# Shaping a minibinder for Sm protein F

The target is eukaryotic Sm protein F, a subunit of the Sm ring that assembles on spliceosomal small nuclear RNAs. Its binding site combines strands, helical segments and loops, and the binder is a 78-residue miniprotein.

Target sequence: MDTVSDINPRPFLEEITRKQIIVRLKWGWELRGVLKSSDQYMNLHMLNTEEYVDGKSRGILGEVLVRCNNVLYIRQCPDEK

Starting binder: PPPFLAIGLIPENGSHPTILITDKKITKEEIKERIKKVKKEIGEKNYRIFAFDPNTEEYIDLEDLGLDESDIEEILNQ

Co-folded model of the target and the binder:
């Protein structure tokens, strides 16, 4: 039931910018933080980033730059908290 | 510029999409494996799947990645 917006789709990374995201790394770690920006190489600049391993927080990393080749996937955090 | 590939999994129920980041050299077997792992981790839902080049913002046909109808059906059902 989509409208004209389906004719001109937007990049998903642009849509999740300034939102809380989860970045899953290839070795199994998760980074949860706010996506500030991405560059032309898909490197991710994240703020307020917290590191998770096996579902448990390992601490606050703060501001980080995540190299794209280390990323398994990205998703928006389902909880607004 | 690297030949990056983004594969989006968009749940039909309106939940937030998941985006896999990889390169265009990925094999269809690797695509299937990664999607299977992601679906297992975030829970099974009905998904639409698309691919795009994040630098050019152009969609990439799944068939150009080597995925035929049987492959896509397997991905959606796993």
């Amino acid at each position: 039931m989509d409208t004209v917006s389906d004719i001109n789709p937007r990049p998903f990374l642009e849509e999740i910018t300034r939102k809380q995201i989860i970045v899953r790394l290839k070795w199994g770690w998760e980074l949860r933080g706010v996506l500030k920006s991405s560059d032309q190489y898909m490197n991710l600049h994240m703020l307020n980033t917290e590191e998770y391993v096996d579902g448990k927080s390992r601490g606050i990393l703060g501001e980080v730059l995540v190299r794209c080749n280390n990323v398994l996937y990205i998703r928006q955090c389902p909880d607004e908290k | 510029p690297p030949p990056f590939l983004a594969i989006g999994l968009i749940p039909e129920n309106g939940s937030h999409p998941t985006i896999l980041i990889t390169d265009k050299k990925i094999t269809k077997e690797e695509i299937k494996e990664r999607i299977k792992k992601v679906k297992k981790e975030i829970g099974e839902k009905n998904y639409r799947i698309f691919a795009f080049d994040p630098n050019t913002e152009e969609y990439i046909d799944l068939e150009d990645l080597g995925l035929d109808e049987s492959d896509i059906e397997e991905i959606l059902n796993q």

All structures and outcomes here are computed, with nothing measured in a lab. Each mutant is made from, and compared with, the best design so far, called the reference. Residues belong to the binder unless marked as the target's.

## The first two strands

Q: L20, on strand 2, rests against target Y73. What does L20R do?

A: It is predicted to impair binding, so the starting design remains the reference. The mutant cannot be placed reliably; a charged side chain may suit this aromatic neighbour less well than leucine.

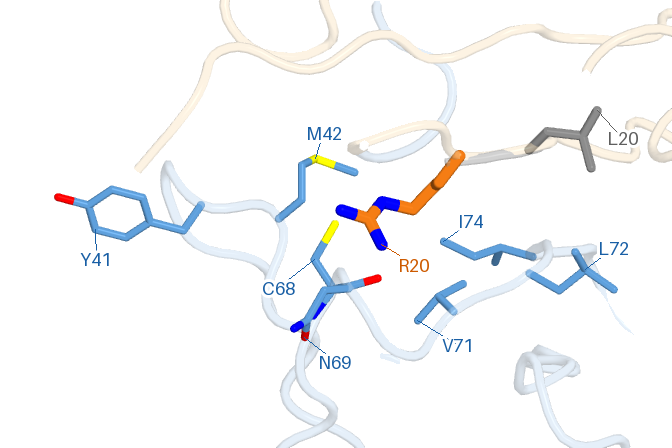
L20R overlaid on the reference pose, with the old side chain gray, the new one orange, and target residues including M42, C68 and L72 blue. Throughout, dashed lines are the polar contacts of just the one model drawn; a bond that most other predictions lack is treated as absent in the text.

Q: F4, on strand 1, contacts target Y41, M42 and C68. How does F4M fare together with L20E, beside target Y73?

A: Predicted affinity is lower, and neither change is kept. The pose is uncertain. Both charges at position 20 accompany losses, suggesting a nonpolar preference, although F4M may contribute.

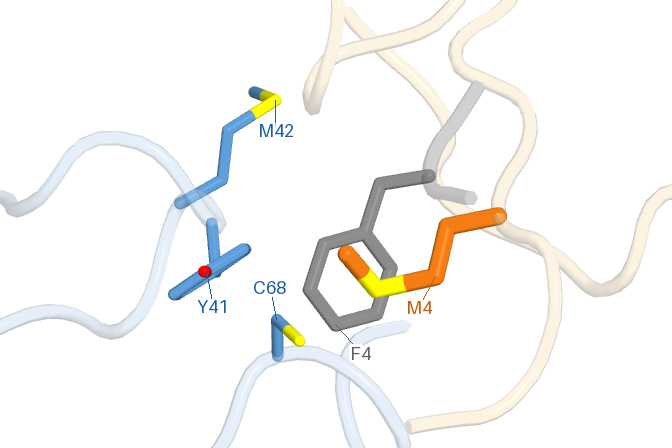
F4M beside target Y41, M42 and C68.

Q: T18, on strand 2, lies against target Y73 and R75 and hydrogen-bonds to the latter. What follows from T18I?

A: A large predicted gain, making this the reference. I18 keeps both neighbours without the hydrogen bond. Covering the tyrosine ring and the arginine's hydrocarbon stem is probably worth more than that polar link.

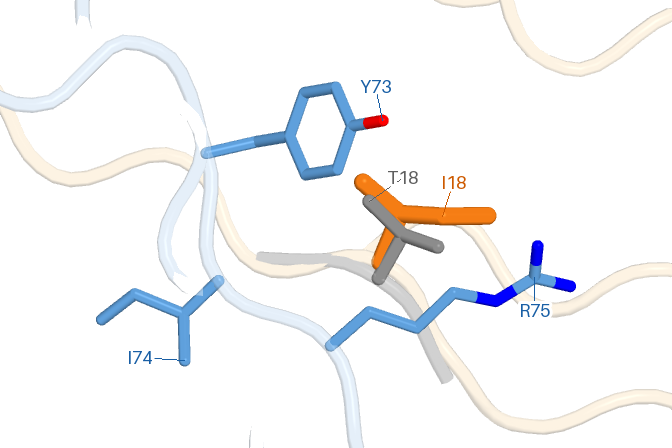
T18I with target Y73, I74 and R75.

## The helix and surrounding loops

Q: E41, on helix 1, forms a salt bridge with target R24. F52, on strand 3, touches target F12, and loop residue N55 hydrogen-bonds to the backbone of target Q40. What about E41Y, F52M and N55R?

A: Together they are predicted to improve binding, and all carry forward. Y41 spreads across target R24, G28, L72 and Y73, M52 has no stable partner, and R55 meets target M42. The ring's broad coverage is a plausible cause, though no change is tested alone.

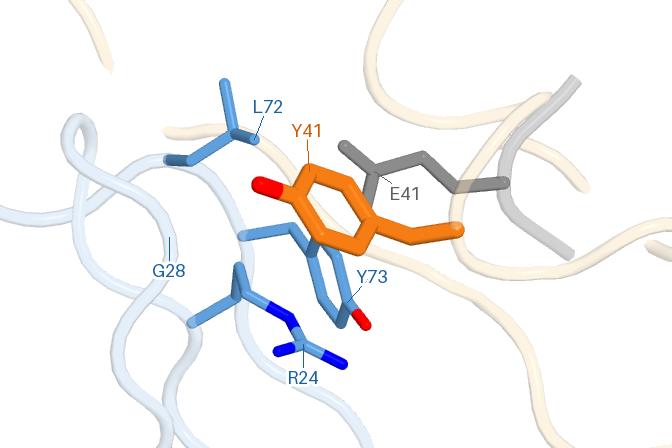
E41Y among target R24, G28, L72 and Y73.

Q: Y41 now covers that patch, R48 on strand 3 has no lasting contact, and loop residue Y59 leans on target P9. What do Y41Q, R48Y and Y59H do?

A: Predicted affinity falls sharply, and the reference stands. No dependable pose emerges. Losing the packing of either tyrosine could be responsible.

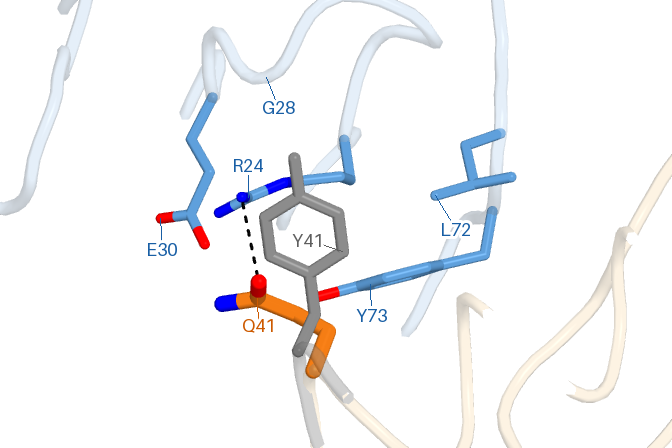
Y41Q near target R24, G28, E30, L72 and Y73.

Q: Loop residue H16 touches target Q76 and makes a backbone hydrogen bond to target R75. What if H16Q is paired with Y41E, at the target R24 patch?

A: The predicted loss is large, so both are discarded. Q16 still touches target Q76 but lacks the backbone bond. E41 regains its salt bridge and hydrogen-bonds to target Y73, while V38 loses target L72. These polar links seem a poor substitute for the ring, though H16Q may share the blame.

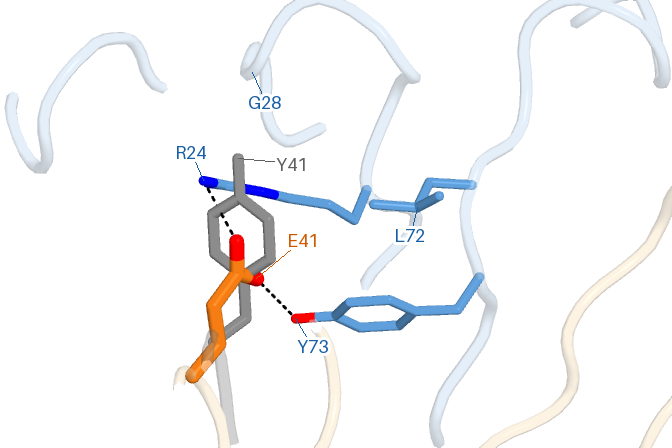
Y41E facing target R24, G28, L72 and Y73.

## Either end of the pairing strand

Q: I21, on strand 2, and loop residue R55 both contact target M42. How do I21P and R55N compare?

A: Predicted binding is essentially unchanged, and the reference stays. P21 touches target M42 and V71, and N55 hydrogen-bonds to target R10. Contacts gained and lost elsewhere may balance out.

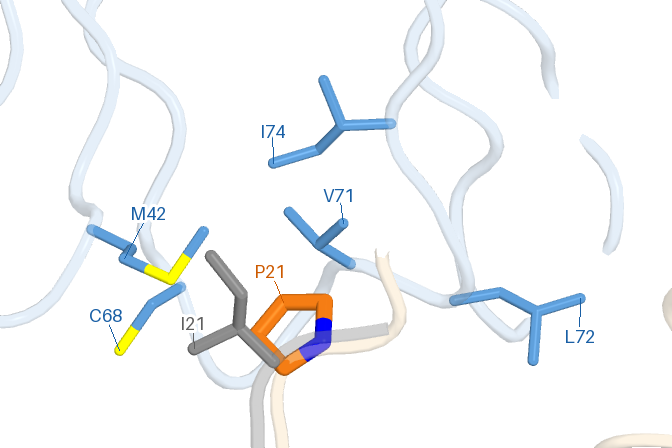
I21P with target M42, C68, V71, L72 and I74.

Q: P17, in the loop before strand 2, only grazes target I74 and R75. What is the effect of P17M?

A: It is predicted to impair binding severely and is dropped. There is no trustworthy pose, and proline's faint contacts do not explain the result. Its rigidity may position the adjoining strand.

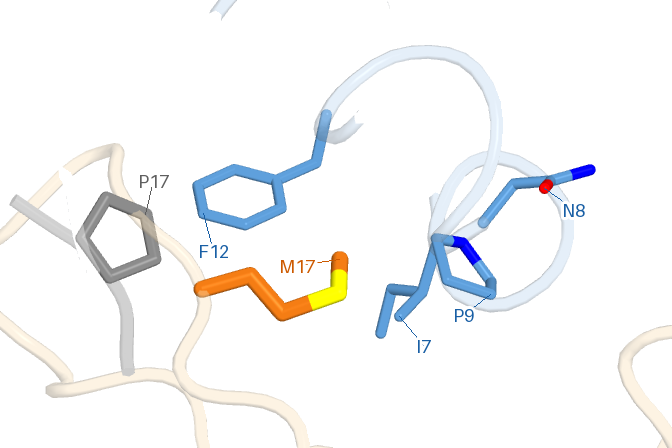
P17M with target I7, N8, P9 and F12.

Q: With I21 against target M42 and Y59 against target P9, what do I21H and Y59R bring?

A: A large predicted loss, leaving the reference in place. H21 touches target M42 and C68 and hydrogen-bonds to the backbone of target C68 and L72. R59 merely brushes target V4 and S5, and F4 loses target M42. Burying a polar ring may cost more than its bonds repay, but Y59R could also matter.

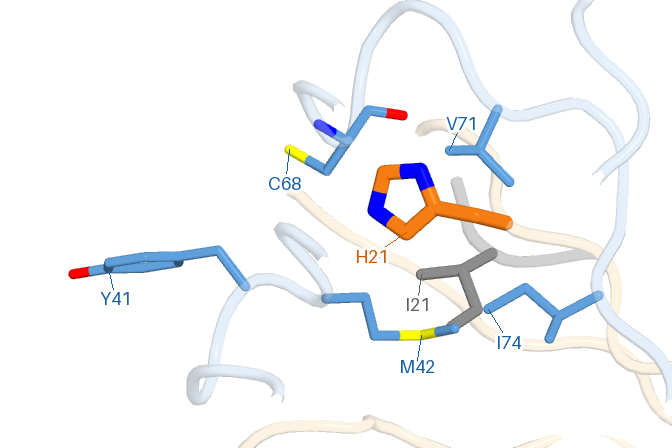
I21H amid target Y41, M42, C68, V71 and I74.

## Along the target's N-terminal helix

Q: A6, on strand 1, has no consistent partner, while Y59 still rests on target P9. What happens with A6I and Y59Q?

A: Predicted affinity is higher, and both enter the reference. I6 lightly touches target L13 and M42, and Q59 skims target I7. These slight contacts explain little. The benefit may be indirect, as I10 and P17 now reach target F12, and I21 reaches target I74.

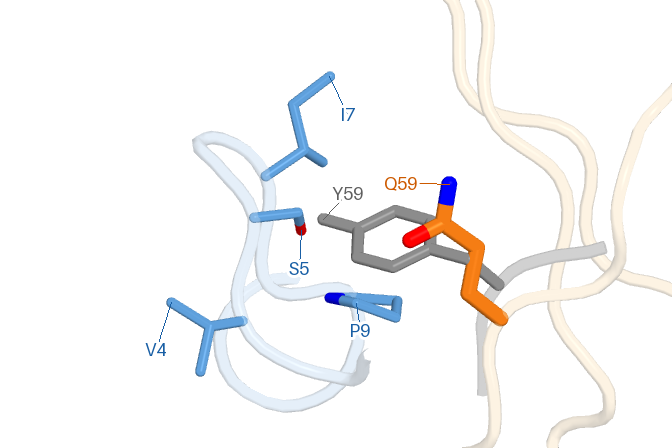
Y59Q near target V4, S5, I7 and P9.

Q: F50, on strand 3, covers target I7, P9 and F12, and loop residue E57 forms a salt bridge with target R10. How do F50V and E57K fare?

A: The pair is predicted to improve binding and is kept. V50 retains target F12, which I6 now also contacts. K57 lies on target P11 and forms a salt bridge with target E14. The new charge pairing, a closer fit around the smaller valine, or both may help.

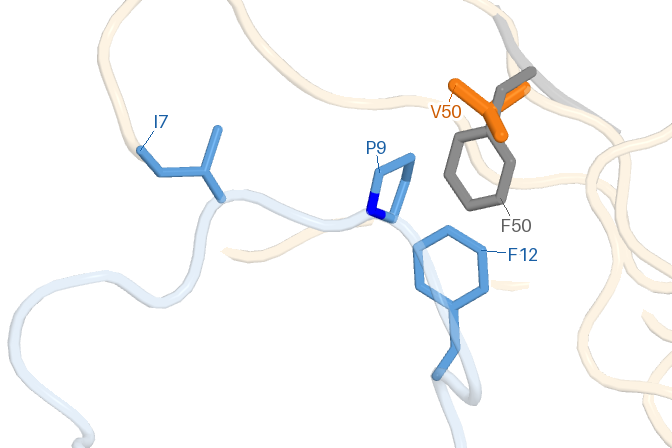
F50V beside target I7, P9 and F12.

Q: P17 touches target F12. I19, on strand 2, nestles against target F12, I16 and I74, pairing backbones with the last. What do P17G and I19K do?

A: Predicted affinity is far lower, so neither survives. With no reliable pose, the likely reasons are general: glycine loosens the loop, and lysine brings charge into a hydrophobic cluster.

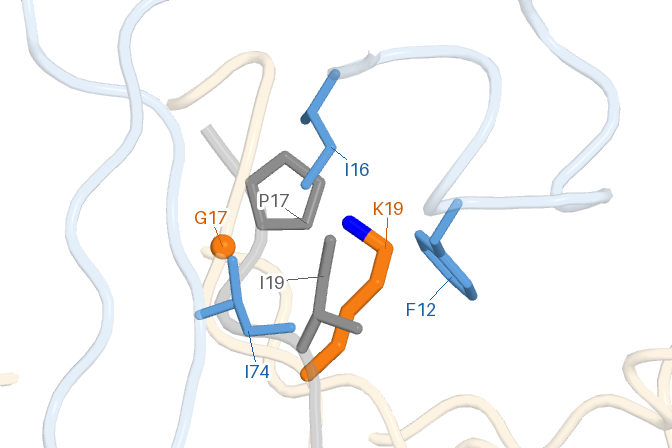
I19K and P17G overlaid on the reference pose, with target F12, I16 and I74.

## The flanks of the site

Q: H16 hydrogen-bonds to target Q76, Y41 covers target R24, L72 and Y73, and K57 engages target P11 and E14. What comes of H16P, Y41D and K57E?

A: A predicted loss, and the reference holds. P16 touches target Q76 without the hydrogen bond. D41 forms a salt bridge with target R24 and hydrogen-bonds to target Y73, while E57 keeps only target P11. Reduced packing at position 41 and the broken bridge to target E14 are both candidate causes.

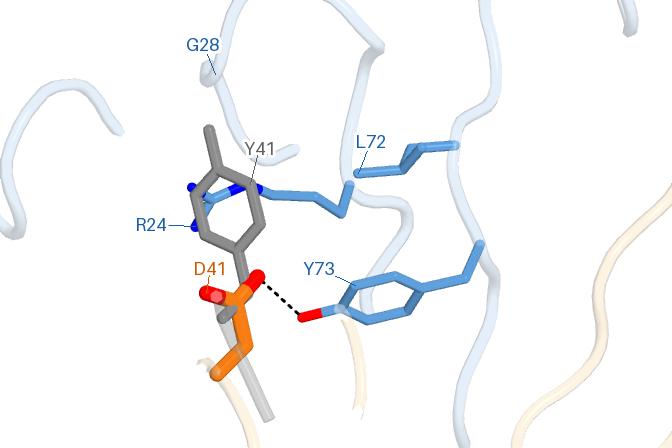
Y41D with target R24, G28, L72 and Y73.

Q: Starting from those same contacts, what about H16F, Y41E and K57E?

A: They are predicted to impair binding greatly and are set aside. F16 contacts target E15, I16 and Q76, E41 bonds to target R24 and Y73, and E57 shifts to target N8 and P9. I18 loses target R75. Every replacement of binder Y41 accompanies a loss, suggesting that the ring matters, though always alongside other changes.

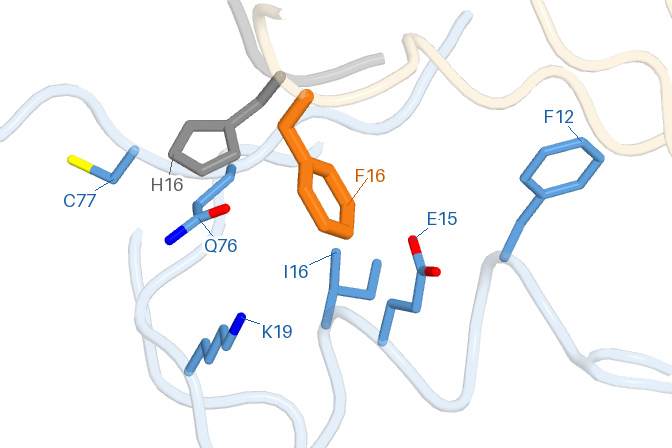
H16F with target residues including E15, I16 and Q76.

Q: K57 rests on target P11 and pairs with target E14. What does K57M do alone?

A: Predicted affinity drops, so lysine stays. M57 preserves the contact with target P11 but cannot form the salt bridge, which points to the positive charge as the useful feature.

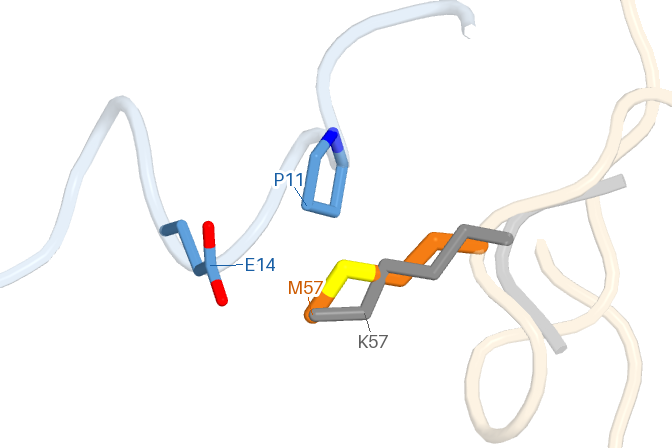
K57M beside target P11 and E14.

## Strand 1 opposite target F12

Q: On strand 1, G8 lies just within reach of target F12, and I10 sits against it. How do G8E and I10G turn out?

A: They give a large predicted loss and are not adopted. The binder's placement is unclear. Glutamate may crowd the aromatic ring with a charge, while glycine removes hydrophobic cover and could weaken the strand.

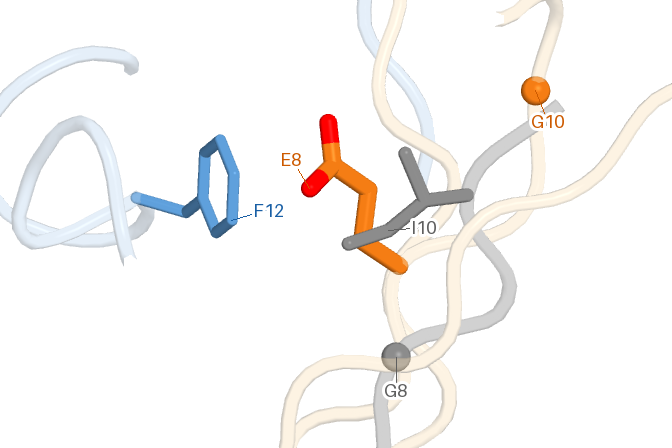
G8E and I10G next to target F12.

## The whole interface

The best design carries A6I, T18I, E41Y, F50V, F52M, N55R, E57K and Y59Q. Its predicted binding is far better than the starting design's, and its interface is modelled with confidence.

Final binder: PPPFLIIGLIPENGSHPIILITDKKITKEEIKERIKKVKKYIGEKNYRIVAMDPRTKEQIDLEDLGLDESDIEEILNQ

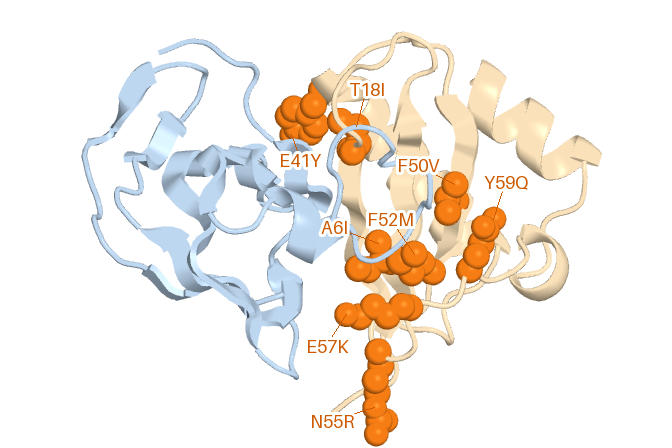
The final complex, with the target pale blue, the binder pale orange, and side chains that differ from the start as orange spheres.

The predictions favor a hydrophobic strand 2 whose backbone pairs with target I74. Isoleucine at position 18, against target Y73 and R75, is the clearest single gain, and positions 19 to 21 appear best left nonpolar. I6, I10, P17, I19 and V50 surround target F12, while F4 and I21 cover target M42 and C68.

On the flanks, they favor an aromatic side chain at binder position 41, across target R24, L72 and Y73, and a positive charge at position 57, near target E14. They argue against replacing P17, putting charges at positions 8, 19 or 20, and trading broad nonpolar packing for extra polar bonds.